# Mutations at the interface of a minibinder with 7,8-dihydroneopterin aldolase

The binder covers a patch of bacterial 7,8-dihydroneopterin aldolase formed by a short helix, neighbouring strands and a proline-containing loop. This surface mixes nonpolar side chains with charged groups and exposed backbone. All structures and binding effects described here come from computation, with no experimental measurement.

Target sequence: MAQDSVRLNDIVLFAHLGVSPAEREVGQRIHLDLEVSASLEKASQTDALGDTVNYEAIYRTVESVVEVSRHKLLETLAGDLIRQILKDYPVDAVRVRIRKPNVPFAGSLASAEVELARTR

Starting sequence of the 70-residue minibinder: GLTEEEFEAIDAVYDQQMRNTFARLARARERNRRRGSPETARRVAEIEEEIAMLQRAYARILARRRRARQ

Predicted complex (target, then binder):
Amino acid sequence: MAQDSVRLNDIVLFAHLGVSPAEREVGQRIHLDLEVSASLEKASQTDALGDTVNYEAIYRTVESVVEVSRHKLLETLAGDLIRQILKDYPVDAVRVRIRKPNVPFAGSLASAEVELARTR
Amino acid sequence: GLTEEEFEAIDAVYDQQMRNTFARLARARERNRRRGSPETARRVAEIEEEIAMLQRAYARILARRRRARQ
Repeated sequence: MAQDSVRLNDIVLFAHLGVSPAEREVGQRIHLDLEVSASLEKASQTDALGDTVNYEAIYRTVESVVEVSRHKLLETLAGDLIRQILKDYPVDAVRVRIRKPNVPFAGSLASAEVELARTR
Repeated sequence: GLTEEEFEAIDAVYDQQMRNTFARLARARERNRRRGSPETARRVAEIEEEIAMLQRAYARILARRRRARQ
């Protein structure tokens, strides 16, 4: 497993998630952190874009997956993101955190967060 | 198309989300008044933008409701 990583932090997207159909219709703002594990040693020596992880492409992949998602659970969205990134990119592992800032109950918290990770 | 019962459920979710978000905004504004830091100001702006996004999403739903009633 590679020791190096690329992180995309605090990706802000609008998502149609929720247990009830009404919640999914209204939608909500979510925040995501993404970490992919891959060796960066070659890029650090060559200074060549082809030798590193294409994090702009990964960002667009995340946008596309969230855009079409109509899941009940954050865990399901996180799982879909992990599967798509492992499919499309030559990375060794993926970790996703998703934060939902608007919880459906009264409370003094910044967000509810799920974190999933998978190694190839 | 959405039924009137489904629109009523949507209205209830929207109202609850707006009430919760305005409560969060009030707390964020109070912290910013006390501290006045870039971080606390940024937090206020983030919640204000969340309100704007919810309002825009709801406006699209209201447009669908008007078309369904005609």

The binder's first helix lies against the target's Ala22, Glu23, Glu25 and Val26 and the loop from Pro101 to Val103. Its second helix meets the target's Phe14, Arg29, Glu25 and Val26. Mutated positions always belong to the binder. Each candidate is made from, and compared with, the working design, the best obtained so far.

## Ile10Asn + Tyr14Asp

With Ile10Asn + Tyr14Asp, the candidate ranks far lower. In the first helix, Ile10 packs against the target's Ala22 and Glu25, while Tyr14 grazes its Val26. The mutant has no reliable placement. Small polar groups probably suit this partly nonpolar patch poorly, although either mutation could be responsible.

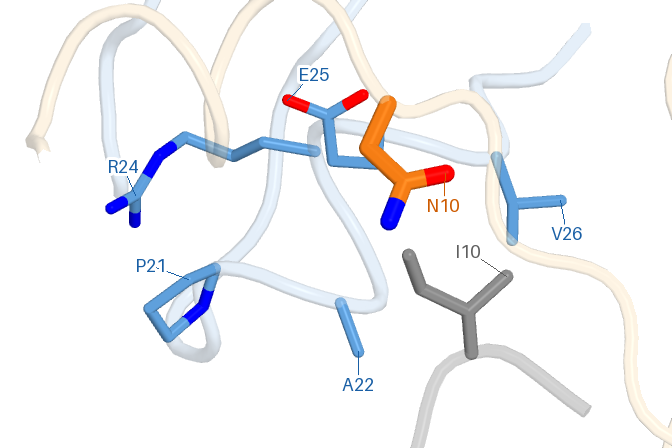
Ile10Asn laid onto the earlier pose near target Ala22, Glu25 and Val26, with the old side chain gray, the new one orange and target residues blue. The close-ups each come from a single predicted structure, whose polar contacts are dashed; the discussion ignores those that don't recur across predictions.

## Leu54Lys + Arg64Gln

Predicted binding is much weaker after Leu54Lys + Arg64Gln. In the second helix, Leu54 lightly touches the target's Val26, Gly27 and Asn102, and Arg64 forms a salt bridge with its Glu25. The pair adds a charge at one site and removes one at the other, and the binder can no longer be placed with confidence.

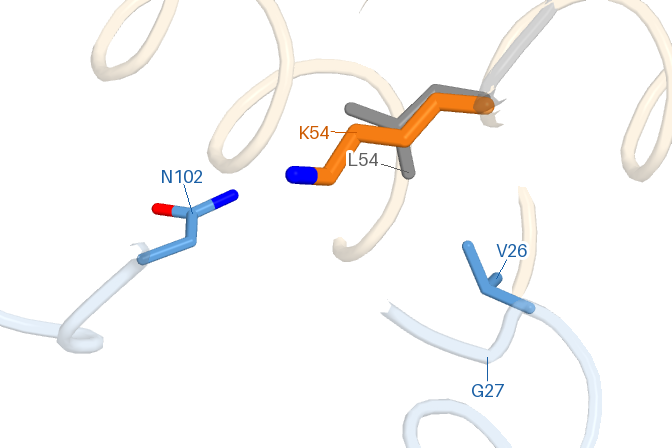
Leu54Lys laid onto the earlier pose beside target Val26, Gly27 and Asn102.

## Ile61Tyr + Arg64Glu

Ile61Tyr + Arg64Glu leaves the ranking essentially unchanged and is not kept. Ile61's packing on target Glu25 and Val26 disappears with the Arg64 salt bridge, and neither replacement makes steady contact. Binder Glu46, Glu49 and Met53 also lose contacts, while Gln17 gains a hydrogen bond to the target's Gly27 backbone. The tolerance is hard to explain, but it suggests that the salt bridge is dispensable.

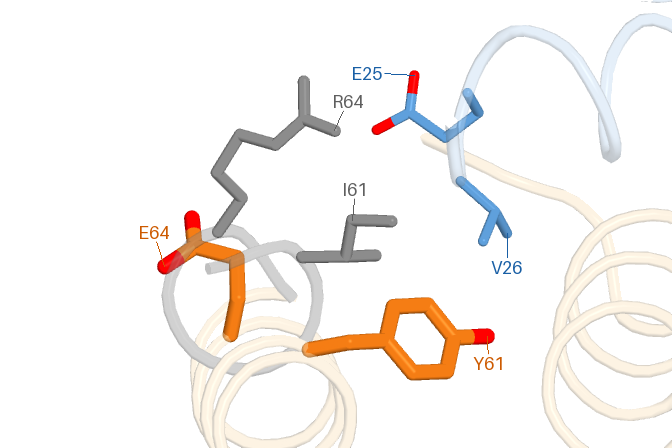
Ile61Tyr + Arg64Glu with target Glu25 and Val26.

## Met53Gln

The modelled interface improves with Met53Gln, which enters the working design. Methionine in this second-helix position packs against the target's Phe14 and Arg29. Glutamine keeps the Phe14 contact and hydrogen-bonds to Arg29, so its long stem and polar tip seem to suit both neighbours. Binder Leu54 also settles against Phe14, although Asn20 loses its bond to the target's Val103 backbone.

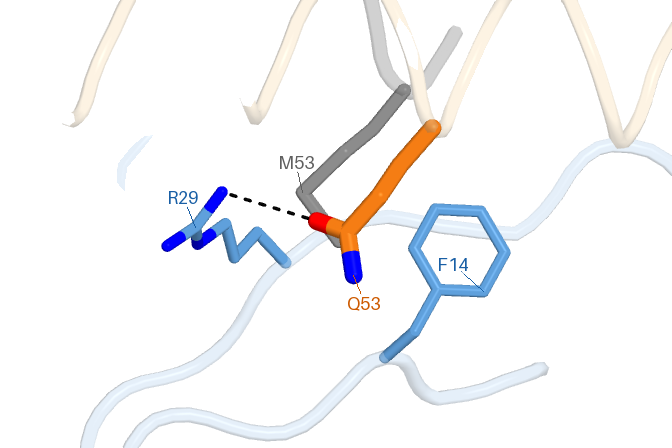
Met53Gln with target Phe14 and Arg29.

## Gln17Asp + Gln53Glu

Gln17Asp + Gln53Glu ranks far below the working design. Gln17, in the first helix, brushes the target's Glu23, Val26, Gly27, Gln28 and Asn102, while Gln53 bonds to its Arg29. The mutant adopts no dependable pose. Aspartate may be repelled by Glu23, but the effects of the two new acids cannot be separated.

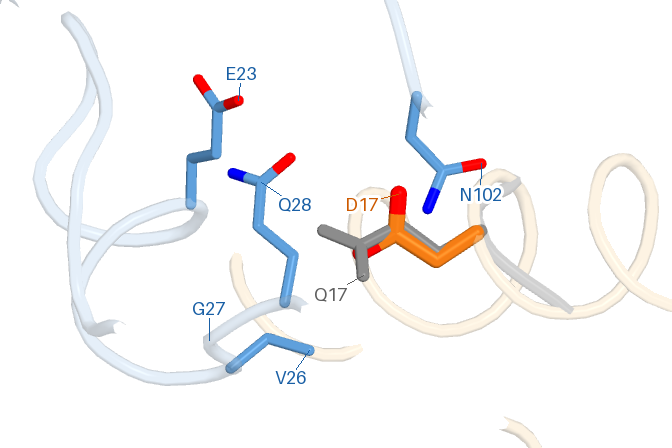
Gln17Asp laid onto the earlier pose among target Glu23, Val26, Gly27, Gln28 and Asn102.

## Arg24Ile

Arg24Ile weakens predicted binding. The first-helix arginine just reaches the target's Pro101 and Asn102, whereas the shorter isoleucine makes no steady contact. Binder Gln53 also loses its hydrogen bond to target Arg29, so even a light touch on the loop may help position the binder.

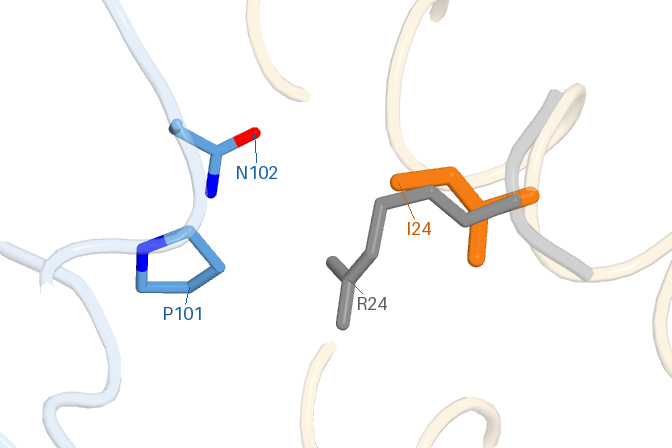
Arg24Ile near target Pro101 and Asn102.

## Arg24Ala + Glu49Ala

The modelled interface deteriorates with Arg24Ala + Glu49Ala. Ala24 has no lasting hold on the loop, and Ala49 only skims the target's Arg29, against which Glu49 packs. Binder Gln17 gains packing on target Asn102, but Leu54 leaves target Phe14. The result fits a need for reach at position 24, though both truncations may contribute.

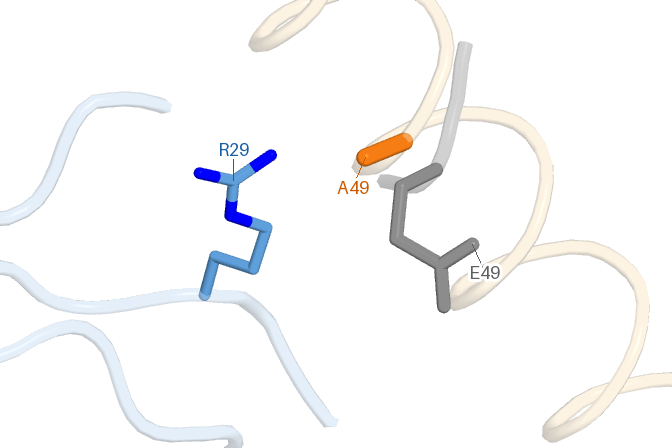
Glu49Ala beside target Arg29.

## Gln17Glu

Gln17Glu makes predicted binding much weaker. Glutamine's light contacts around target Glu23 and Gly27 give way to an uncertain placement. Because glutamate has nearly the same shape, its chemistry is the likely cause: it brings negative charge near Glu23 and cannot donate a hydrogen bond to a backbone carbonyl.

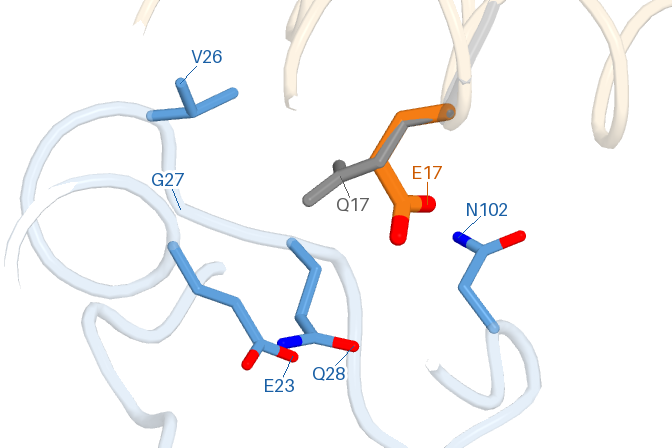
Gln17Glu laid onto the earlier pose among target Glu23, Val26, Gly27, Gln28 and Asn102.

## Tyr14His + Gln17Arg

Tyr14His + Gln17Arg ranks about level with the working design and is set aside. The binder takes a different pose, in which Tyr14's packing on target Val26 is replaced by faint contact between His14 and target Arg29 and Asn102. Arg17 finds no steady partner, so this candidate says little about either side chain in the original pose.

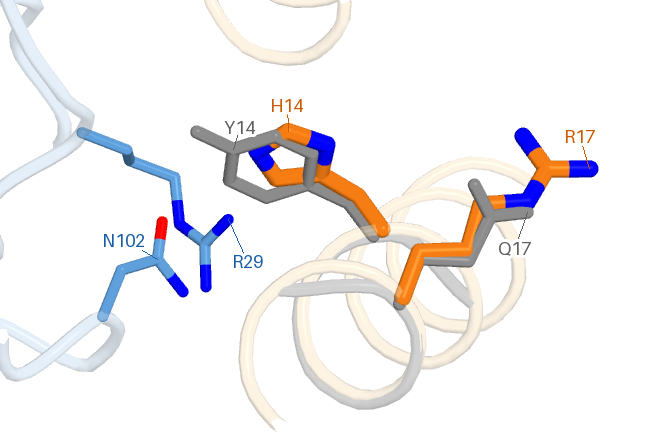
Tyr14His + Gln17Arg near target Arg29 and Asn102, with the old binder laid onto the new pose.

## Glu46Ser

Predicted binding is stronger with Glu46Ser, which is carried forward. Glu46, in the second helix, bonds through its backbone to the target's Arg29 but sits close to the target's like-charged Asp10. Serine keeps the backbone bond, adds another hydrogen bond to Arg29 and presumably relieves the repulsion. Binder Arg24 now also packs on target Pro101.

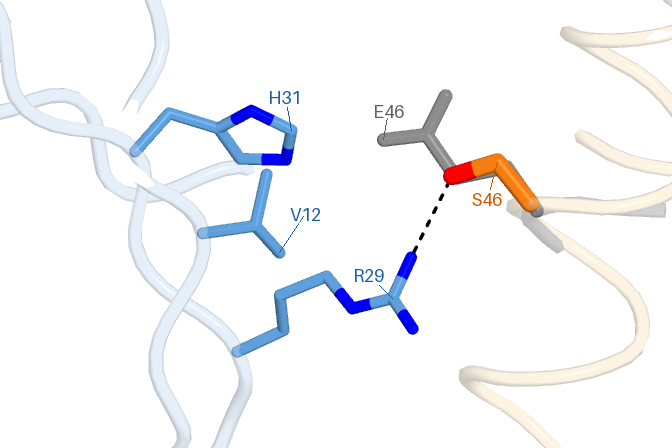
Glu46Ser with target Val12, Arg29 and His31.

## Tyr14Ile + Ala57Val

The ranking drops steeply with Tyr14Ile + Ala57Val. Binder Tyr14 rests on target Val26 and binder Ala57 on target Phe14, but the mutant has no trustworthy pose. Valine may crowd a site that fits a methyl group, or isoleucine may be a poor substitute for the aromatic ring.

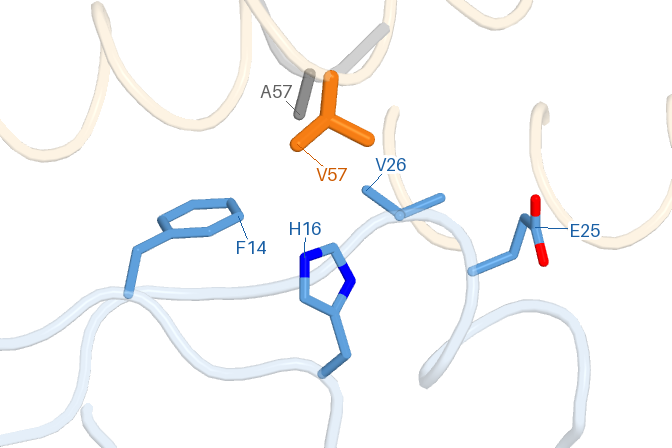
Ala57Val laid onto the earlier pose near target Phe14, His16, Glu25 and Val26.

## Val13Leu

Val13Leu causes the modelled interface to deteriorate markedly. Leucine retains valine's packing on target Ala22 and Val26 and adds Glu23, yet binder Tyr14 loses Val26 and Arg24 loses target Pro101. The larger side chain may nudge the first helix out of position, gaining contact locally at a cost elsewhere.

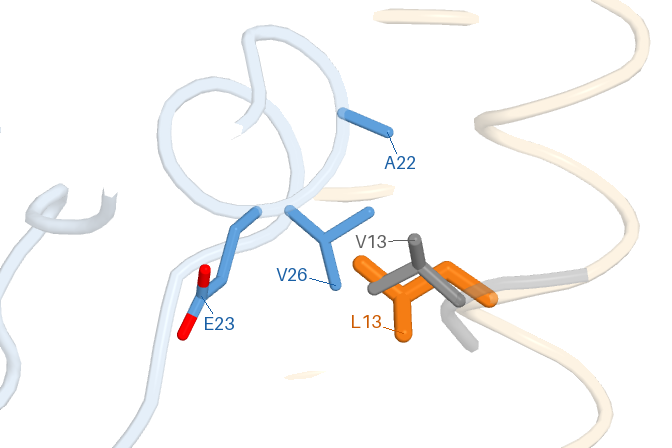
Val13Leu against target Ala22, Glu23 and Val26.

## Glu50Lys

With Glu50Lys, predicted binding is far weaker. The second-helix glutamate lies against the target's Arg29, and with lysine there the complex cannot be modelled confidently. Repulsion between neighbouring positive charges is the simplest explanation.

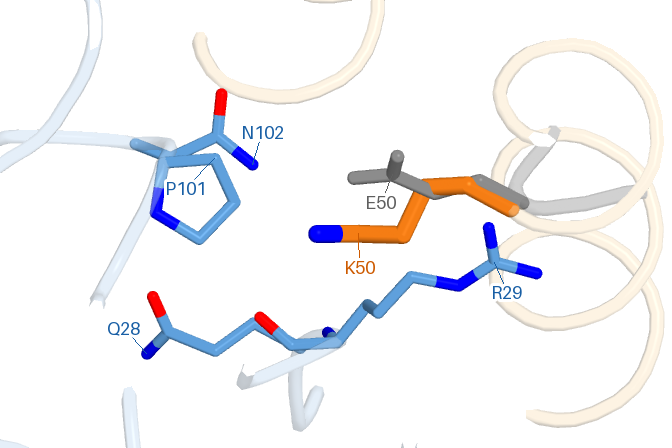
Glu50Lys laid onto the earlier pose near target Gln28, Arg29, Pro101 and Asn102.

## Leu54Asp

The Leu54Asp candidate ranks lower. It trades packing on target Phe14 for a salt bridge with target Arg29, which binder Glu50 also engages through a salt bridge and a backbone bond. However, Ser46 loses its bonds to that arginine and Arg24 leaves target Pro101. The added charge pairs apparently fail to repay these losses.

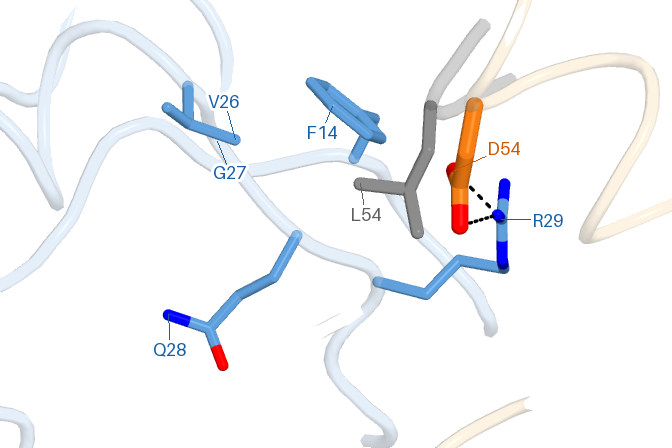
Leu54Asp with target Phe14, Val26, Gly27, Gln28 and Arg29.

## Gln17His + Glu50Gln

The modelled interface deteriorates sharply with Gln17His + Glu50Gln. His17 packs on target Gln28 and Asn102, which glutamine only brushes, and Gln50 still lies against target Arg29. Binder Arg24 gains a bond to the target's Pro101 backbone, while Tyr14 loses target Val26. Neutralising position 50 may be costly, but the contacts do not settle the cause.

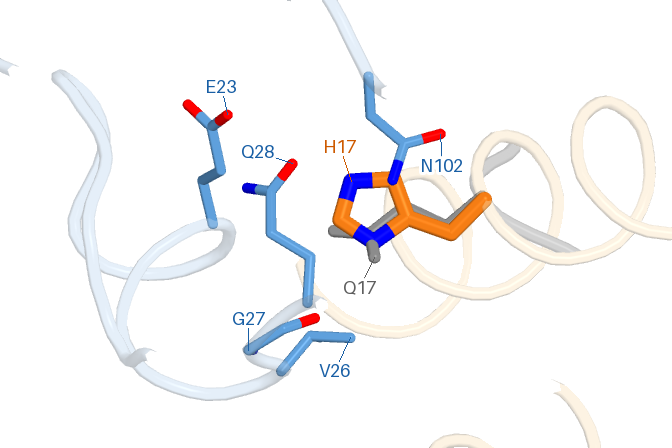
Gln17His among target Glu23, Val26, Gly27, Gln28 and Asn102.

## Glu49Asp

Glu49Asp makes no appreciable difference to predicted binding and is not adopted. Aspartate turns a glancing contact with target Arg29 into a salt bridge. Binder Ser46 meanwhile loses a hydrogen bond to Arg29 and Tyr14 leaves target Val26, so gains and losses may cancel.

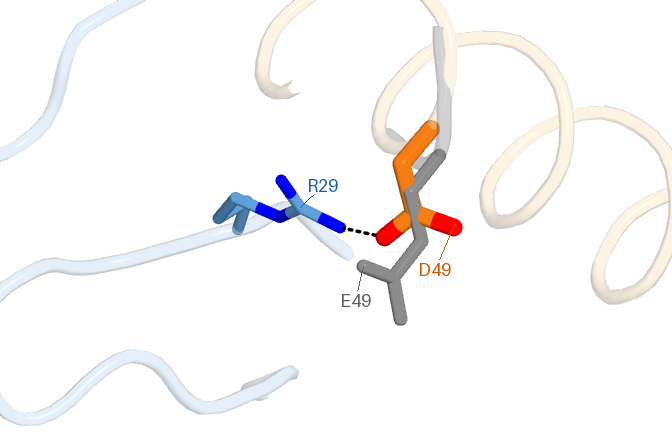
Glu49Asp beside target Arg29.

## Ile47Val + Glu50Pro

Ile47Val + Glu50Pro ranks much lower. Val47 gives up isoleucine's slight contact with target Arg29. Pro50 still packs there, but lacks glutamate's charge and may distort the second helix. Binder Arg24 gains bonds to the backbone of target Pro101 and Ala110, while Tyr14 loses its packing and Ser46 a hydrogen bond. Neither mutation is tested alone.

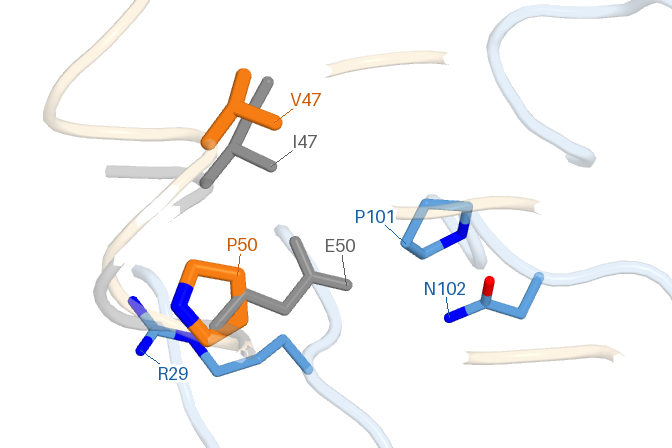
Ile47Val + Glu50Pro near target Arg29, Pro101 and Asn102.

## Gln17Trp + Arg35Glu

Gln17Trp + Arg35Glu strengthens predicted binding, and both mutations join the working design. Where glutamine makes only light contact, tryptophan packs on the target's Glu23, Asn102, Val103 and Pro104 and hydrogen-bonds to its Gly27 backbone. Binder Gln16 and Asn20 also gain hydrogen bonds to the target loop. A broad ring with a hydrogen-bond donor seems well suited to bridging helix and loop. Position 35 makes no steady contact before or after, but its contribution cannot be excluded.

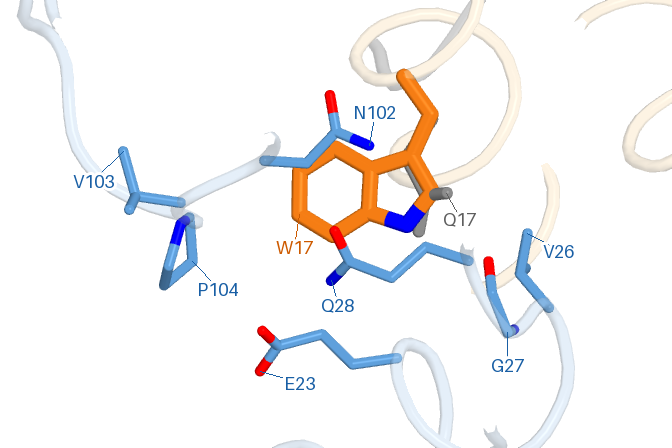
Gln17Trp among target Glu23, Val26, Gly27, Gln28, Asn102, Val103 and Pro104.

## Glu39Arg

Predicted binding becomes much weaker with Glu39Arg. Neither side chain at this second-helix position contacts the target steadily. Binder Trp17 and Glu49 gain some packing, but Trp17 and Gln16 lose their hydrogen bonds to the target backbone, and Tyr14 leaves target Val26. The contacts do not reveal how this distant mutation acts.

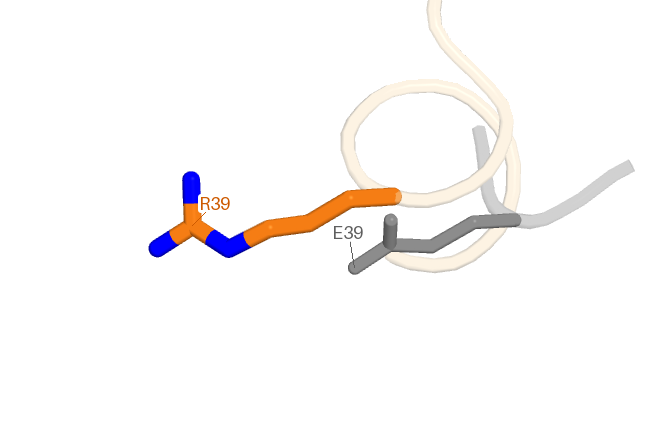
Glu39Arg, with no target residue close enough to be drawn.

## The final design and what the target favours

The best design carries Gln17Trp + Arg35Glu + Glu46Ser + Met53Gln. It ranks far above the starting design, and its interface is predicted with confidence.

Final sequence: GLTEEEFEAIDAVYDQWMRNTFARLARARERNRREGSPETARRVASIEEEIAQLQRAYARILARRRRARQ

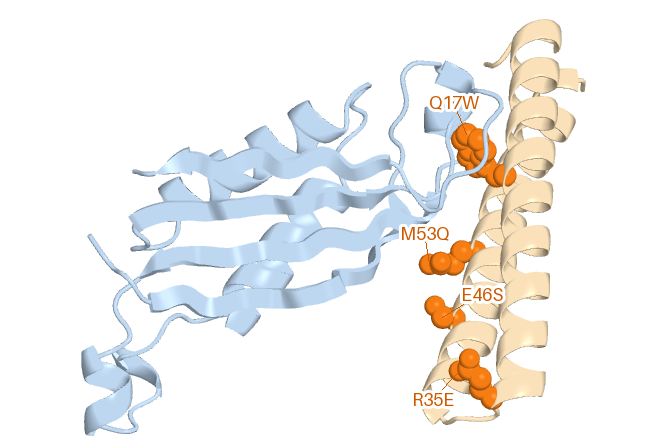
The whole final complex, with the target pale blue, the binder pale orange and side chains that differ from the start shown as orange spheres.

Along the target's short helix, the predictions favour nonpolar packing from binder Ile10, Val13 and Tyr14, with no extra bulk at position 13. Binder Ile61 and Arg64 also contact this helix but appear more replaceable. Between the helix and the Pro101–Pro104 loop, the preferred design places tryptophan at position 17, supported by hydrogen bonds from Gln16 and Asn20, and keeps the long arginine at 24.

Around the target's Arg29, the predictions favour a small neutral hydrogen-bonding residue at binder position 46, an acid at 50 and glutamine at 53. The target's Phe14 is covered by that glutamine, the nonpolar Leu54 and the small Ala57.

The models argue against an acid at binder position 17, charge at 54, loss of the acid at 50 and arginine at 39. They also give no support to adding a salt bridge or local packing at the expense of the contacts that seat the two helices.